# Mutating a minibinder against a molybdopterin synthase subunit

The target is the molybdopterin synthase sulfur carrier subunit from Candidatus Lokiarchaeota.

Target sequence: MLKDFNVINIKTSFLSLLADIVGKEEISLSFDSPLTIREILVLLSSMIGRNFEENIFSSMGTLNKYIILGINGKDIRRFDGLDSIIKDGDEISFLPAIAGG

Starting binder sequence: SEAVRQVQRQYAMFKSVVRVLKRAGKGKTPAGKEAKKAVKEFEKALDEMKKMSPKEQKKMAKKMNKKAEKTIEKMMQ

In silico complex, binder last:
């Protein structure tokens, strides 16, 4: 538990219309090793399927330009984008880019 | 053709998922141990697919992607 230095527990949250598209408001994940956002998106795409692939993260590895990803309330562009490393306790949020345009 | 693209998409998806699962599951938690064991099966399946026809590859990749989905679900709480 607290002694397991490489156990990573994270939460993904799907806000606004994205919750309807995914079918869940949030998904919690556990890993034995740090992963990048891109790697987490691959796992979510496999689990959720076509709705995620078509609306959020394509099988070609491209994030939909109308989706904002945040880590703990801050846009991933303030870090390393999709190559940002996710740490234990992080919350990843998915939002539609309604006002950012 | 679209049919060929669907076959390639299934196979590419499986390869990507296996690569990520190998990094994600070091065998430190029960879910990680299961992921590590599953990766061994998935890597063997990838090796076998190299010898298969495209039709057989599509069928195997579809089957393996469903197993990978179940492995990933065990990482969820």
């Amino acid at each position: 538990m607290l002694k397991d230095f490489n156990v990573i527990n994270i939460k993904t949250s799907f806000l606004s219309l994205l919750a309807d598209i995914v079918g869940k408001e949030e998904i919690s994940l556990s890993f034995d090793s740090p992963l990048t956002i891109r790697e987490i998106l691959v796992l979510l795409s496999s689990m959720i399927g076509r709705n995620f692939e078509e609306n959020i993260f394509s099988s070609m590895g491209t994030l939909n330009k109308y989706i904002i990803l945040g880590i703990n309330g801050k846009d991933i562009r303030r870090f390393d984008g999709l190559d940002s490393i996710i740490k234990d306790g992080d919350e990843i949020s998915f939002l539609p880019a309604i006002a950012g345009g | 053709s679209e049919a060929v693209r669907q076959v390639q998409r299934q196979y590419a998806m499986f390869k990507s998922v296996v690569r990520v699962l190998k990094r994600a599951g070091k065998g430190k938690t029960p879910a990680g141990k299961e992921a590590k064991k599953a990766v061994k099966e998935f890597e063997k399946a990838l090796d076998e697919m190299k010898k298969m026809s495209p039709k057989e590859q599509k069928k195997m990749a579809k089957k393996m992607n469903k197993k990978a989905e179940k492995t990933i679900e065990k990482m969820m709480q």

All structures, and all judgments of how a mutation affects binding, are computed rather than measured.

## Trial 1: valine 17 to serine, methionine 76 to glutamate

Problem: The parent, meaning the best design so far, is the starting binder. Its Val17 grazes target Val42 and Ser46, and its Met76 rests against target Ile27 and Met47. Are these mutations likely to reinforce the interaction?

Solution: No, they likely undermine it severely. No reliable binding pose emerges, and the parent stays. Both mutations put polar groups beside hydrophobic target residues, a plausible cost at either site.

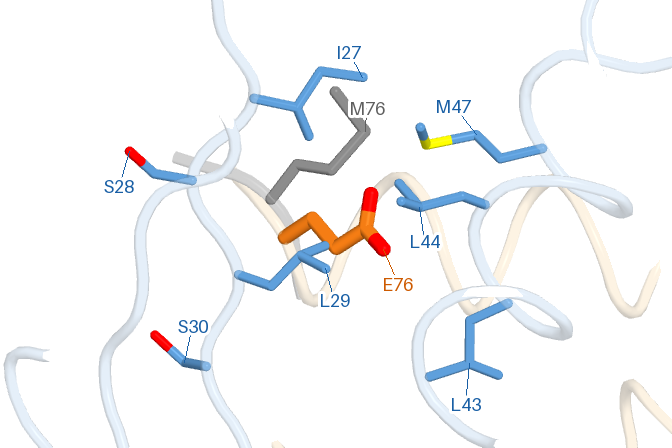
Methionine 76 to glutamate, overlaid on the parent's pose near target Ile27 and Met47, with the old side chain gray, the new one orange and target residues blue. Only one of the repeated predictions is pictured each time, with dashes for its possible hydrogen bonds; the text follows the consensus of the predictions, so the two can differ.

## Trial 2: arginine 23 to tyrosine, glutamate 69 to histidine

Problem: Binder Arg23 forms a salt bridge with target Glu39 and hydrogen bonds with Ser33 and Pro34. Binder Glu69 brushes target Ser46 and Met47. Is predicted binding better or worse than the parent's?

Solution: Far worse, and neither mutation is kept. The variant cannot be placed with confidence. Tyrosine lacks the positive charge that pairs with target Glu39, which may contribute.

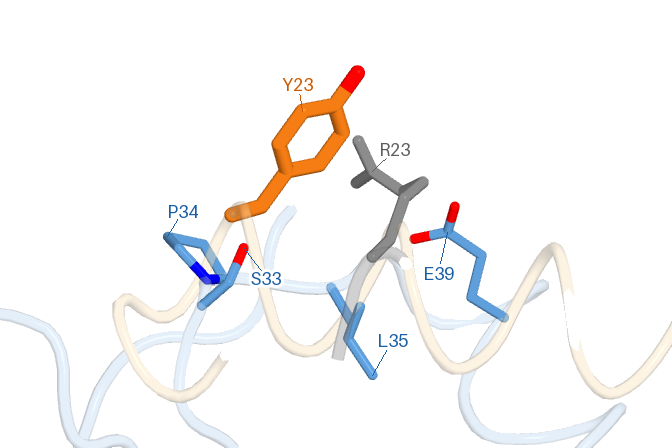
Arginine 23 to tyrosine, overlaid on the parent's pose near target Pro34 and Glu39.

## Trial 3: lysine 26 to threonine, glycine 32 to tyrosine

Problem: In the binder's loop, Lys26 lies against target Asp32 and Ser33, its backbone hydrogen-bonded to that aspartate. Binder Gly32, in helix 2, just reaches the same aspartate. Do the mutations strengthen modelled binding?

Solution: No, it gets much weaker, with no dependable pose, and both are dropped. Branched threonine may distort the loop, or tyrosine may crowd the space glycine leaves open.

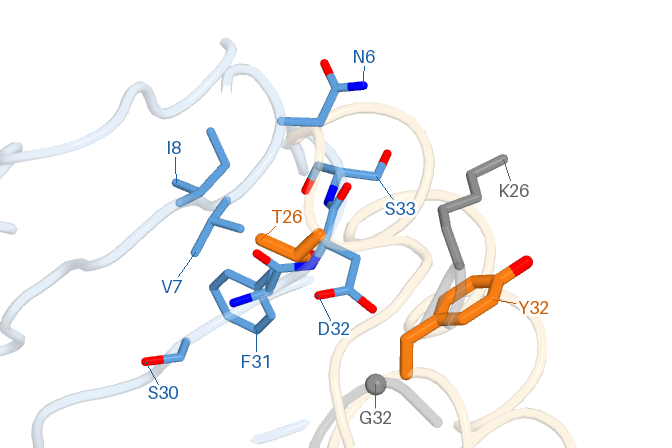
Lysine 26 to threonine and glycine 32 to tyrosine, overlaid on the parent's pose near target Asp32 and Ser33.

## Trial 4: alanine 24 to arginine, lysine 26 to glutamate

Problem: Binder Ala24, ending helix 1, touches target Leu35. Both it and binder Lys26 hydrogen-bond to target Asp32 through their backbones. How does the variant compare with the parent?

Solution: It is predicted to bind far worse and is set aside. Its placement is uncertain, but arginine may be too large here, and glutamate could repel target Asp32.

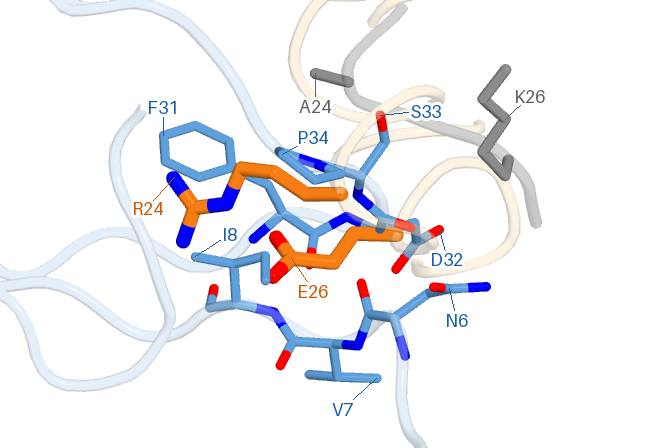
Alanine 24 to arginine and lysine 26 to glutamate, overlaid on the parent's pose near target Phe31 and Asp32.

## Trial 5: leucine 21 to phenylalanine, arginine 23 to tyrosine

Problem: On binder helix 1, Leu21 lightly touches target Leu43, and Arg23 pairs with target Glu39. Do the mutations raise, lower or preserve predicted binding?

Solution: They lower it sharply, so the parent stands. No convincing complex forms. Tyrosine again removes the charge needed for the salt bridge, though the bulkier phenylalanine could also interfere.

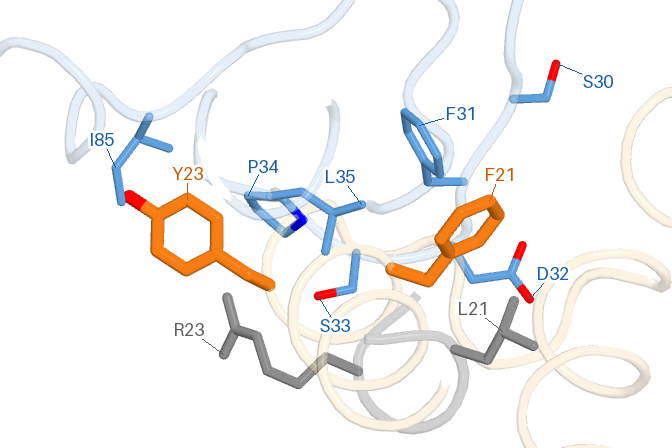
Arginine 23 to tyrosine and leucine 21 to phenylalanine, overlaid on the parent's pose near target Phe31 and Leu35.

## Trial 6: threonine 29 to lysine, glutamate 69 to aspartate

Problem: Binder Thr29 hydrogen-bonds from the loop to target Asp32, while binder Glu69 on helix 3 skims target Ser46 and Met47. Is the interaction likely to be reinforced?

Solution: No, it is likely much undermined, and both mutations are discarded. The pose is unresolved. Lysine could attract target Asp32, but its long side chain may be a poor substitute for a closely held hydroxyl. The shorter acid's effect cannot be separated.

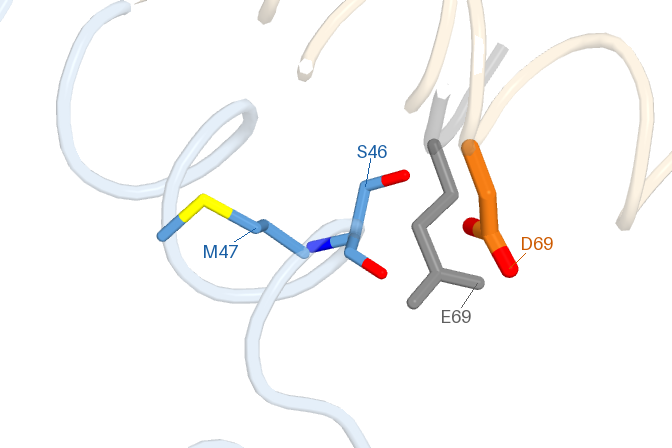
Glutamate 69 to aspartate, overlaid on the parent's pose near target Ser46 and Met47.

## Trial 7: arginine 23 to asparagine, glycine 25 to lysine

Problem: Binder Arg23 makes its salt bridge to target Glu39, and Gly25 in the binder's loop grazes target Asp32. Do the mutations leave computed binding better or worse?

Solution: Much worse, with no trustworthy pose, and the parent remains. Asparagine is short and neutral, so it probably cannot stand in for arginine. Replacing glycine may also strain the turn out of helix 1.

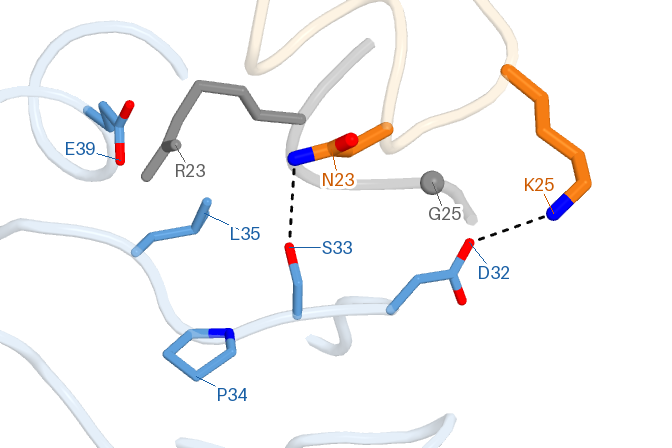
Arginine 23 to asparagine and glycine 25 to lysine, with target Asp32 and Glu39.

## Trial 8: glutamine 6 to glutamate, glutamate 69 to glutamine

Problem: Binder Gln6, on helix 1, has no steady target contact. Binder Glu69 only brushes target Ser46 and Met47. Does this exchange strengthen binding?

Solution: Yes, predicted binding strengthens, and both mutations enter the new parent. Binder Glu6 forms a salt bridge with target Arg50, which binder Arg9 now also touches. Binder Gln69 lies against target Met47 and hydrogen-bonds to its backbone. An amide can donate a hydrogen bond where a carboxylate cannot, so this bond, the new charge pair or both may explain the gain.

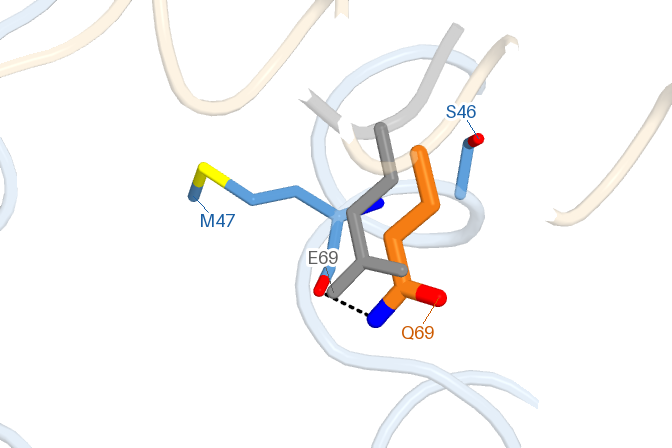
Glutamate 69 to glutamine, with target Ser46 and Met47.

## Trial 9: arginine 9 to glutamate, valine 20 to tyrosine

Problem: Binder Arg9 sits near the like-charged target Arg50 but forms a salt bridge with target Glu53. Binder Val20 nestles against target Glu39, Val42 and Leu43. How does the variant compare with the parent?

Solution: It is expected to bind far worse and is not kept. No clear pose emerges. Tyrosine may overfill valine's space, while glutamate would trade repulsion from target Arg50 for repulsion from target Glu53.

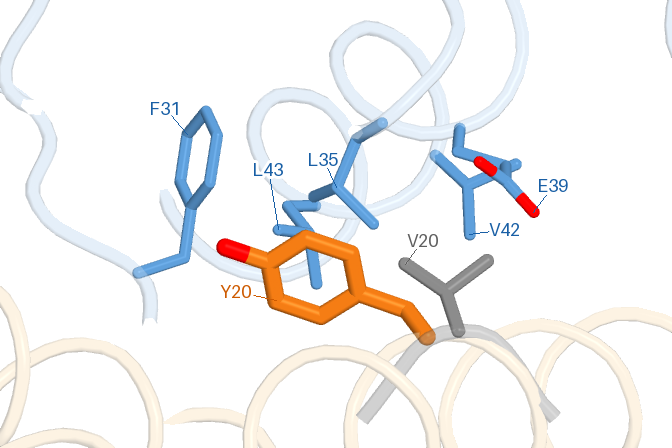
Valine 20 to tyrosine, overlaid on the parent's pose near target Glu39, Val42 and Leu43.

## Trial 10: glycine 27 to glutamate, lysine 28 to asparagine

Problem: Binder loop residues Gly27 and Lys28 both make backbone hydrogen bonds to target Asp32. Is modelled binding raised, lowered or preserved?

Solution: It is greatly lowered, and the parent is retained. The variant has no settled placement. Backbone bonds depend on loop shape, which losing glycine could alter, and the added acid may repel target Asp32.

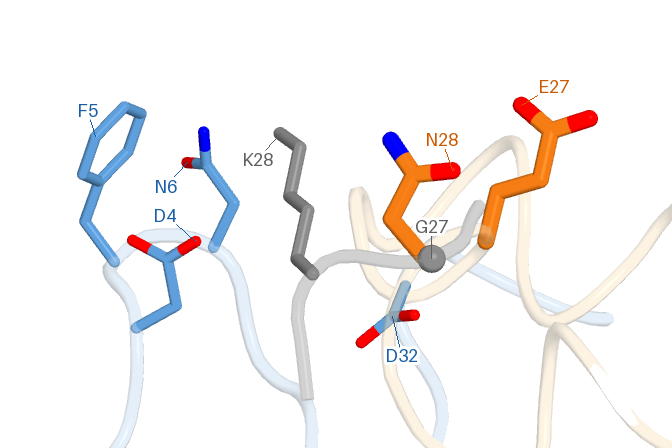
Lysine 28 to asparagine and glycine 27 to glutamate, overlaid on the parent's pose near target Asn6 and Asp32.

## Trial 11: arginine 9 to threonine, valine 20 to proline

Problem: Binder Arg9 contacts target Arg50 and Glu53, and binder Val20 meets target Glu39, Val42 and Leu43. Are these helix 1 mutations likely to reinforce the interaction?

Solution: No, they likely weaken it greatly, and neither carries forward. The complex is uncertain. Proline lacks the backbone hydrogen a helix needs and may kink it, while threonine cannot keep the salt bridge.

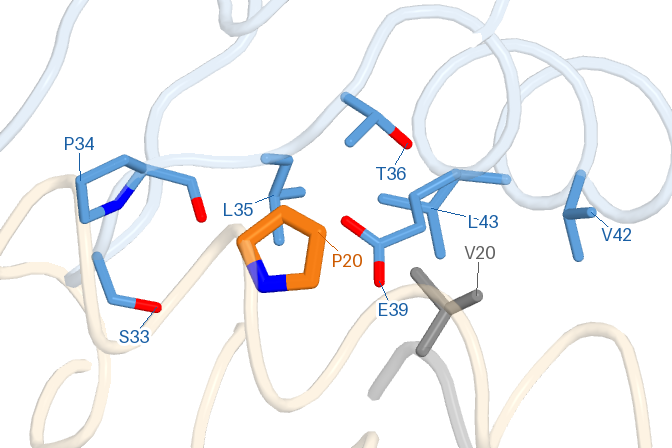
Valine 20 to proline, overlaid on the parent's pose near target Glu39, Val42 and Leu43.

## Trial 12: valine 17 to phenylalanine, arginine 23 to leucine

Problem: Binder Val17 skims target Val42 and Ser46. Binder Arg23 bonds to target Ser33, Pro34 and Glu39. Is binding expected to be better or worse?

Solution: Far worse, without a reliable pose, so the parent stays. Leucine offers hydrophobic bulk but none of arginine's side-chain bonds, which may matter here. Phenylalanine could also crowd the target helix.

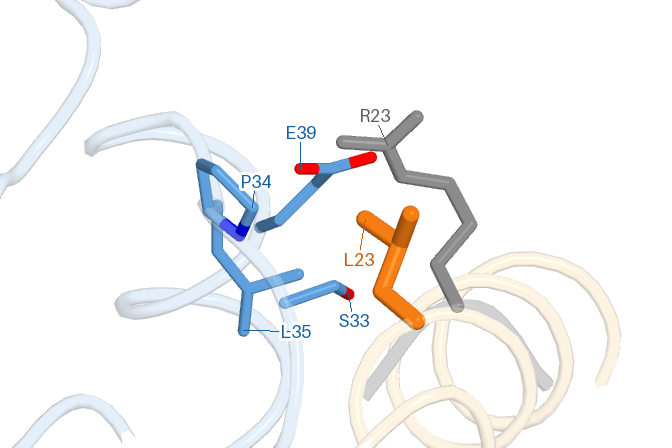
Arginine 23 to leucine, overlaid on the parent's pose near target Pro34 and Glu39.

## Trial 13: leucine 21 to alanine, glycine 32 to histidine

Problem: In this parent, binder Leu21 rests on target Leu43, and binder Gly32 just reaches target Asp32. Do the mutations strengthen predicted binding?

Solution: No, it becomes much weaker, and both are dropped. The variant cannot be positioned confidently. Alanine may leave a hydrophobic gap, while histidine may crowd the neighboring binder loop.

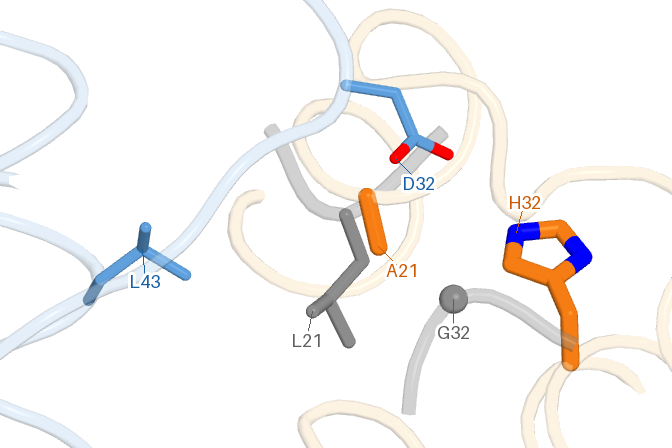
Leucine 21 to alanine and glycine 32 to histidine, with target Leu43 and Asp32.

## Trial 14: threonine 29 to serine, methionine 76 to alanine

Problem: Binder Thr29 now lies against target Val7, and binder Met76 against target Leu29 and Met47. With both side chains shortened, how does the variant compare with the parent?

Solution: It is predicted to bind far better and becomes the parent. Binder Ser29 hydrogen-bonds to target Asp32 through both backbone and side chain, while binder Ala76 keeps contact with target Met47. Losing threonine's methyl may let the loop settle around the aspartate, and alanine may ease the fit of the binder's tail. Neither mutation can be credited alone.

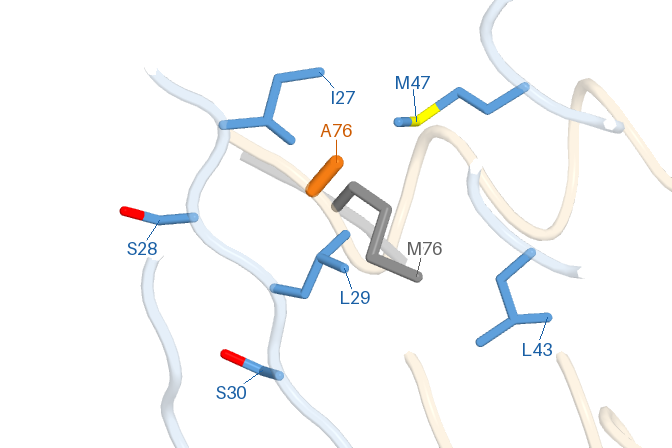
Methionine 76 to alanine, with target Ile27, Leu29 and Met47.

## Trial 15: alanine 24 to serine, glutamate 73 to isoleucine

Problem: Binder Ala24 fits against target Phe31 and Leu35 and shares a backbone hydrogen bond with target Asp32. Binder Glu73, on helix 3, touches target Met47. Do the mutations raise, lower or preserve computed binding?

Solution: They lower it steeply and are discarded. No dependable pose remains. Serine's hydroxyl may be poorly suited to its hydrophobic neighbors. The contacts offer no clear reason for isoleucine to hurt.

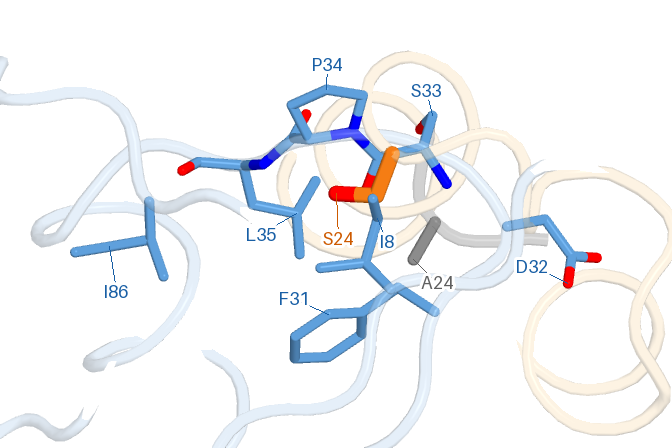
Alanine 24 to serine, overlaid on the parent's pose near target Phe31, Asp32 and Leu35.

## Trial 16: alanine 24 to valine, alanine 76 to isoleucine

Problem: Binder Ala24 contacts target Phe31, Asp32 and Leu35, and binder Ala76 touches target Met47. Are larger hydrophobic side chains likely to reinforce the interaction?

Solution: No, they likely undermine it badly, and the parent stands. Binder Ile76 reaches target Leu29 as well as Met47, but binder Val24 keeps only target Leu35. Binder Arg23 loses its backbone bond to target Ser33, and binder Lys26 loses its hold on target Asp32. This suggests that valine pushes the two loops apart, although isoleucine may contribute to the decline.

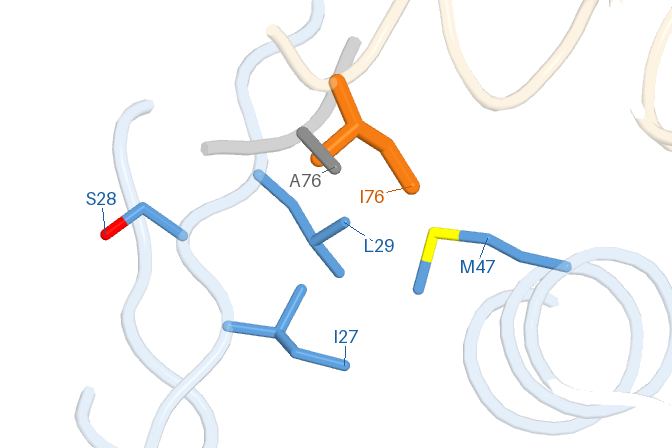
Alanine 76 to isoleucine, with target Leu29 and Met47.

## Trial 17: valine 17 to glutamine, serine 29 to histidine

Problem: Binder Val17 lightly contacts target Val42 and Ser46, while binder Ser29 hydrogen-bonds to target Asp32. Is predicted binding better or worse after these mutations?

Solution: Far worse, and neither is kept. The pose is unresolved. Histidine may not fit where serine's hydroxyl meets the aspartate, and glutamine may disturb hydrophobic packing around helix 1.

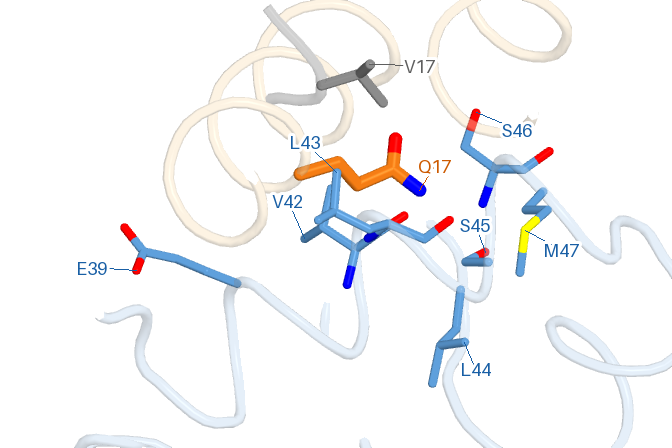
Valine 17 to glutamine, overlaid on the parent's pose near target Val42 and Ser46.

## Trial 18: leucine 21 to isoleucine, methionine 75 to glutamate

Problem: Binder Leu21 leans on target Leu43. Binder Met75, on helix 3, shares a backbone hydrogen bond with target Ser30. Do the mutations strengthen modelled binding?

Solution: No, it weakens greatly, with no convincing pose, and the parent remains. The contacts alone do not explain this, since isoleucine stays hydrophobic and glutamate could make the same backbone bond. Altered branching or added charge might disturb local packing.

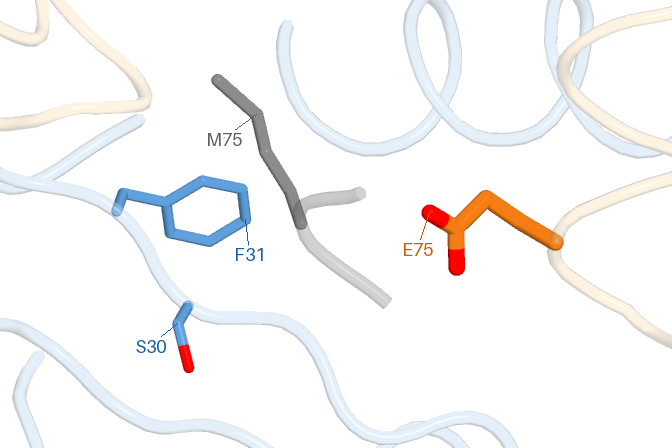
Methionine 75 to glutamate, overlaid on the parent's pose near target Ser30 and Phe31.

## The final design and what this target wants

The best design overall comes from trial 14 and is predicted to bind far better than the start, with a confidently modelled interface. It carries glutamine 6 to glutamate, threonine 29 to serine, glutamate 69 to glutamine and methionine 76 to alanine.

Final sequence: SEAVREVQRQYAMFKSVVRVLKRAGKGKSPAGKEAKKAVKEFEKALDEMKKMSPKEQKKMAKKMNKKAQKTIEKMAQ

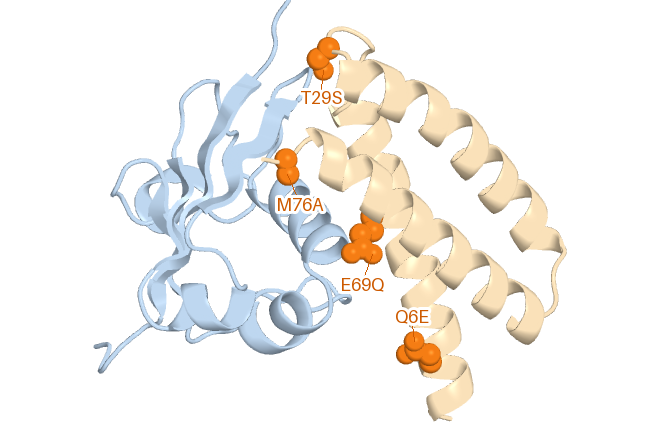
The whole final complex, with the target pale blue, the binder pale orange and side chains that differ from the start as orange spheres.

Because the mutations come in pairs, preferences at single positions are inferences. On binder helix 1, the predictions favor hydrophobic Val20 and Leu21 against target Leu43, positive Arg23 opposite target Glu39, and small, nonpolar Ala24 beside target Phe31 and Leu35. An acid at binder position 6 may help, though its salt bridge is not among the final design's main contacts.

They also favor a binder loop whose backbone, from Lys26 to Ser29, hydrogen-bonds to target Asp32, aided by serine's small hydroxyl side chain. Near the binder's C terminus, the neutral amide of Gln69, hydrophobic Ile72, Glu73 and compact Ala76 gather around target Met47, while binder Met75 and Gln77 bond backbone to backbone with target Ser30 and Ser28.

The predictions disfavor variants that remove binder Arg23, enlarge Ala24, replace the glycines in and near the loop, or bring acids close to target Asp32. They likewise argue against bulky residues at binder position 29, acids at 75 or 76, and changes in shape or polarity at 17, 20 and 21.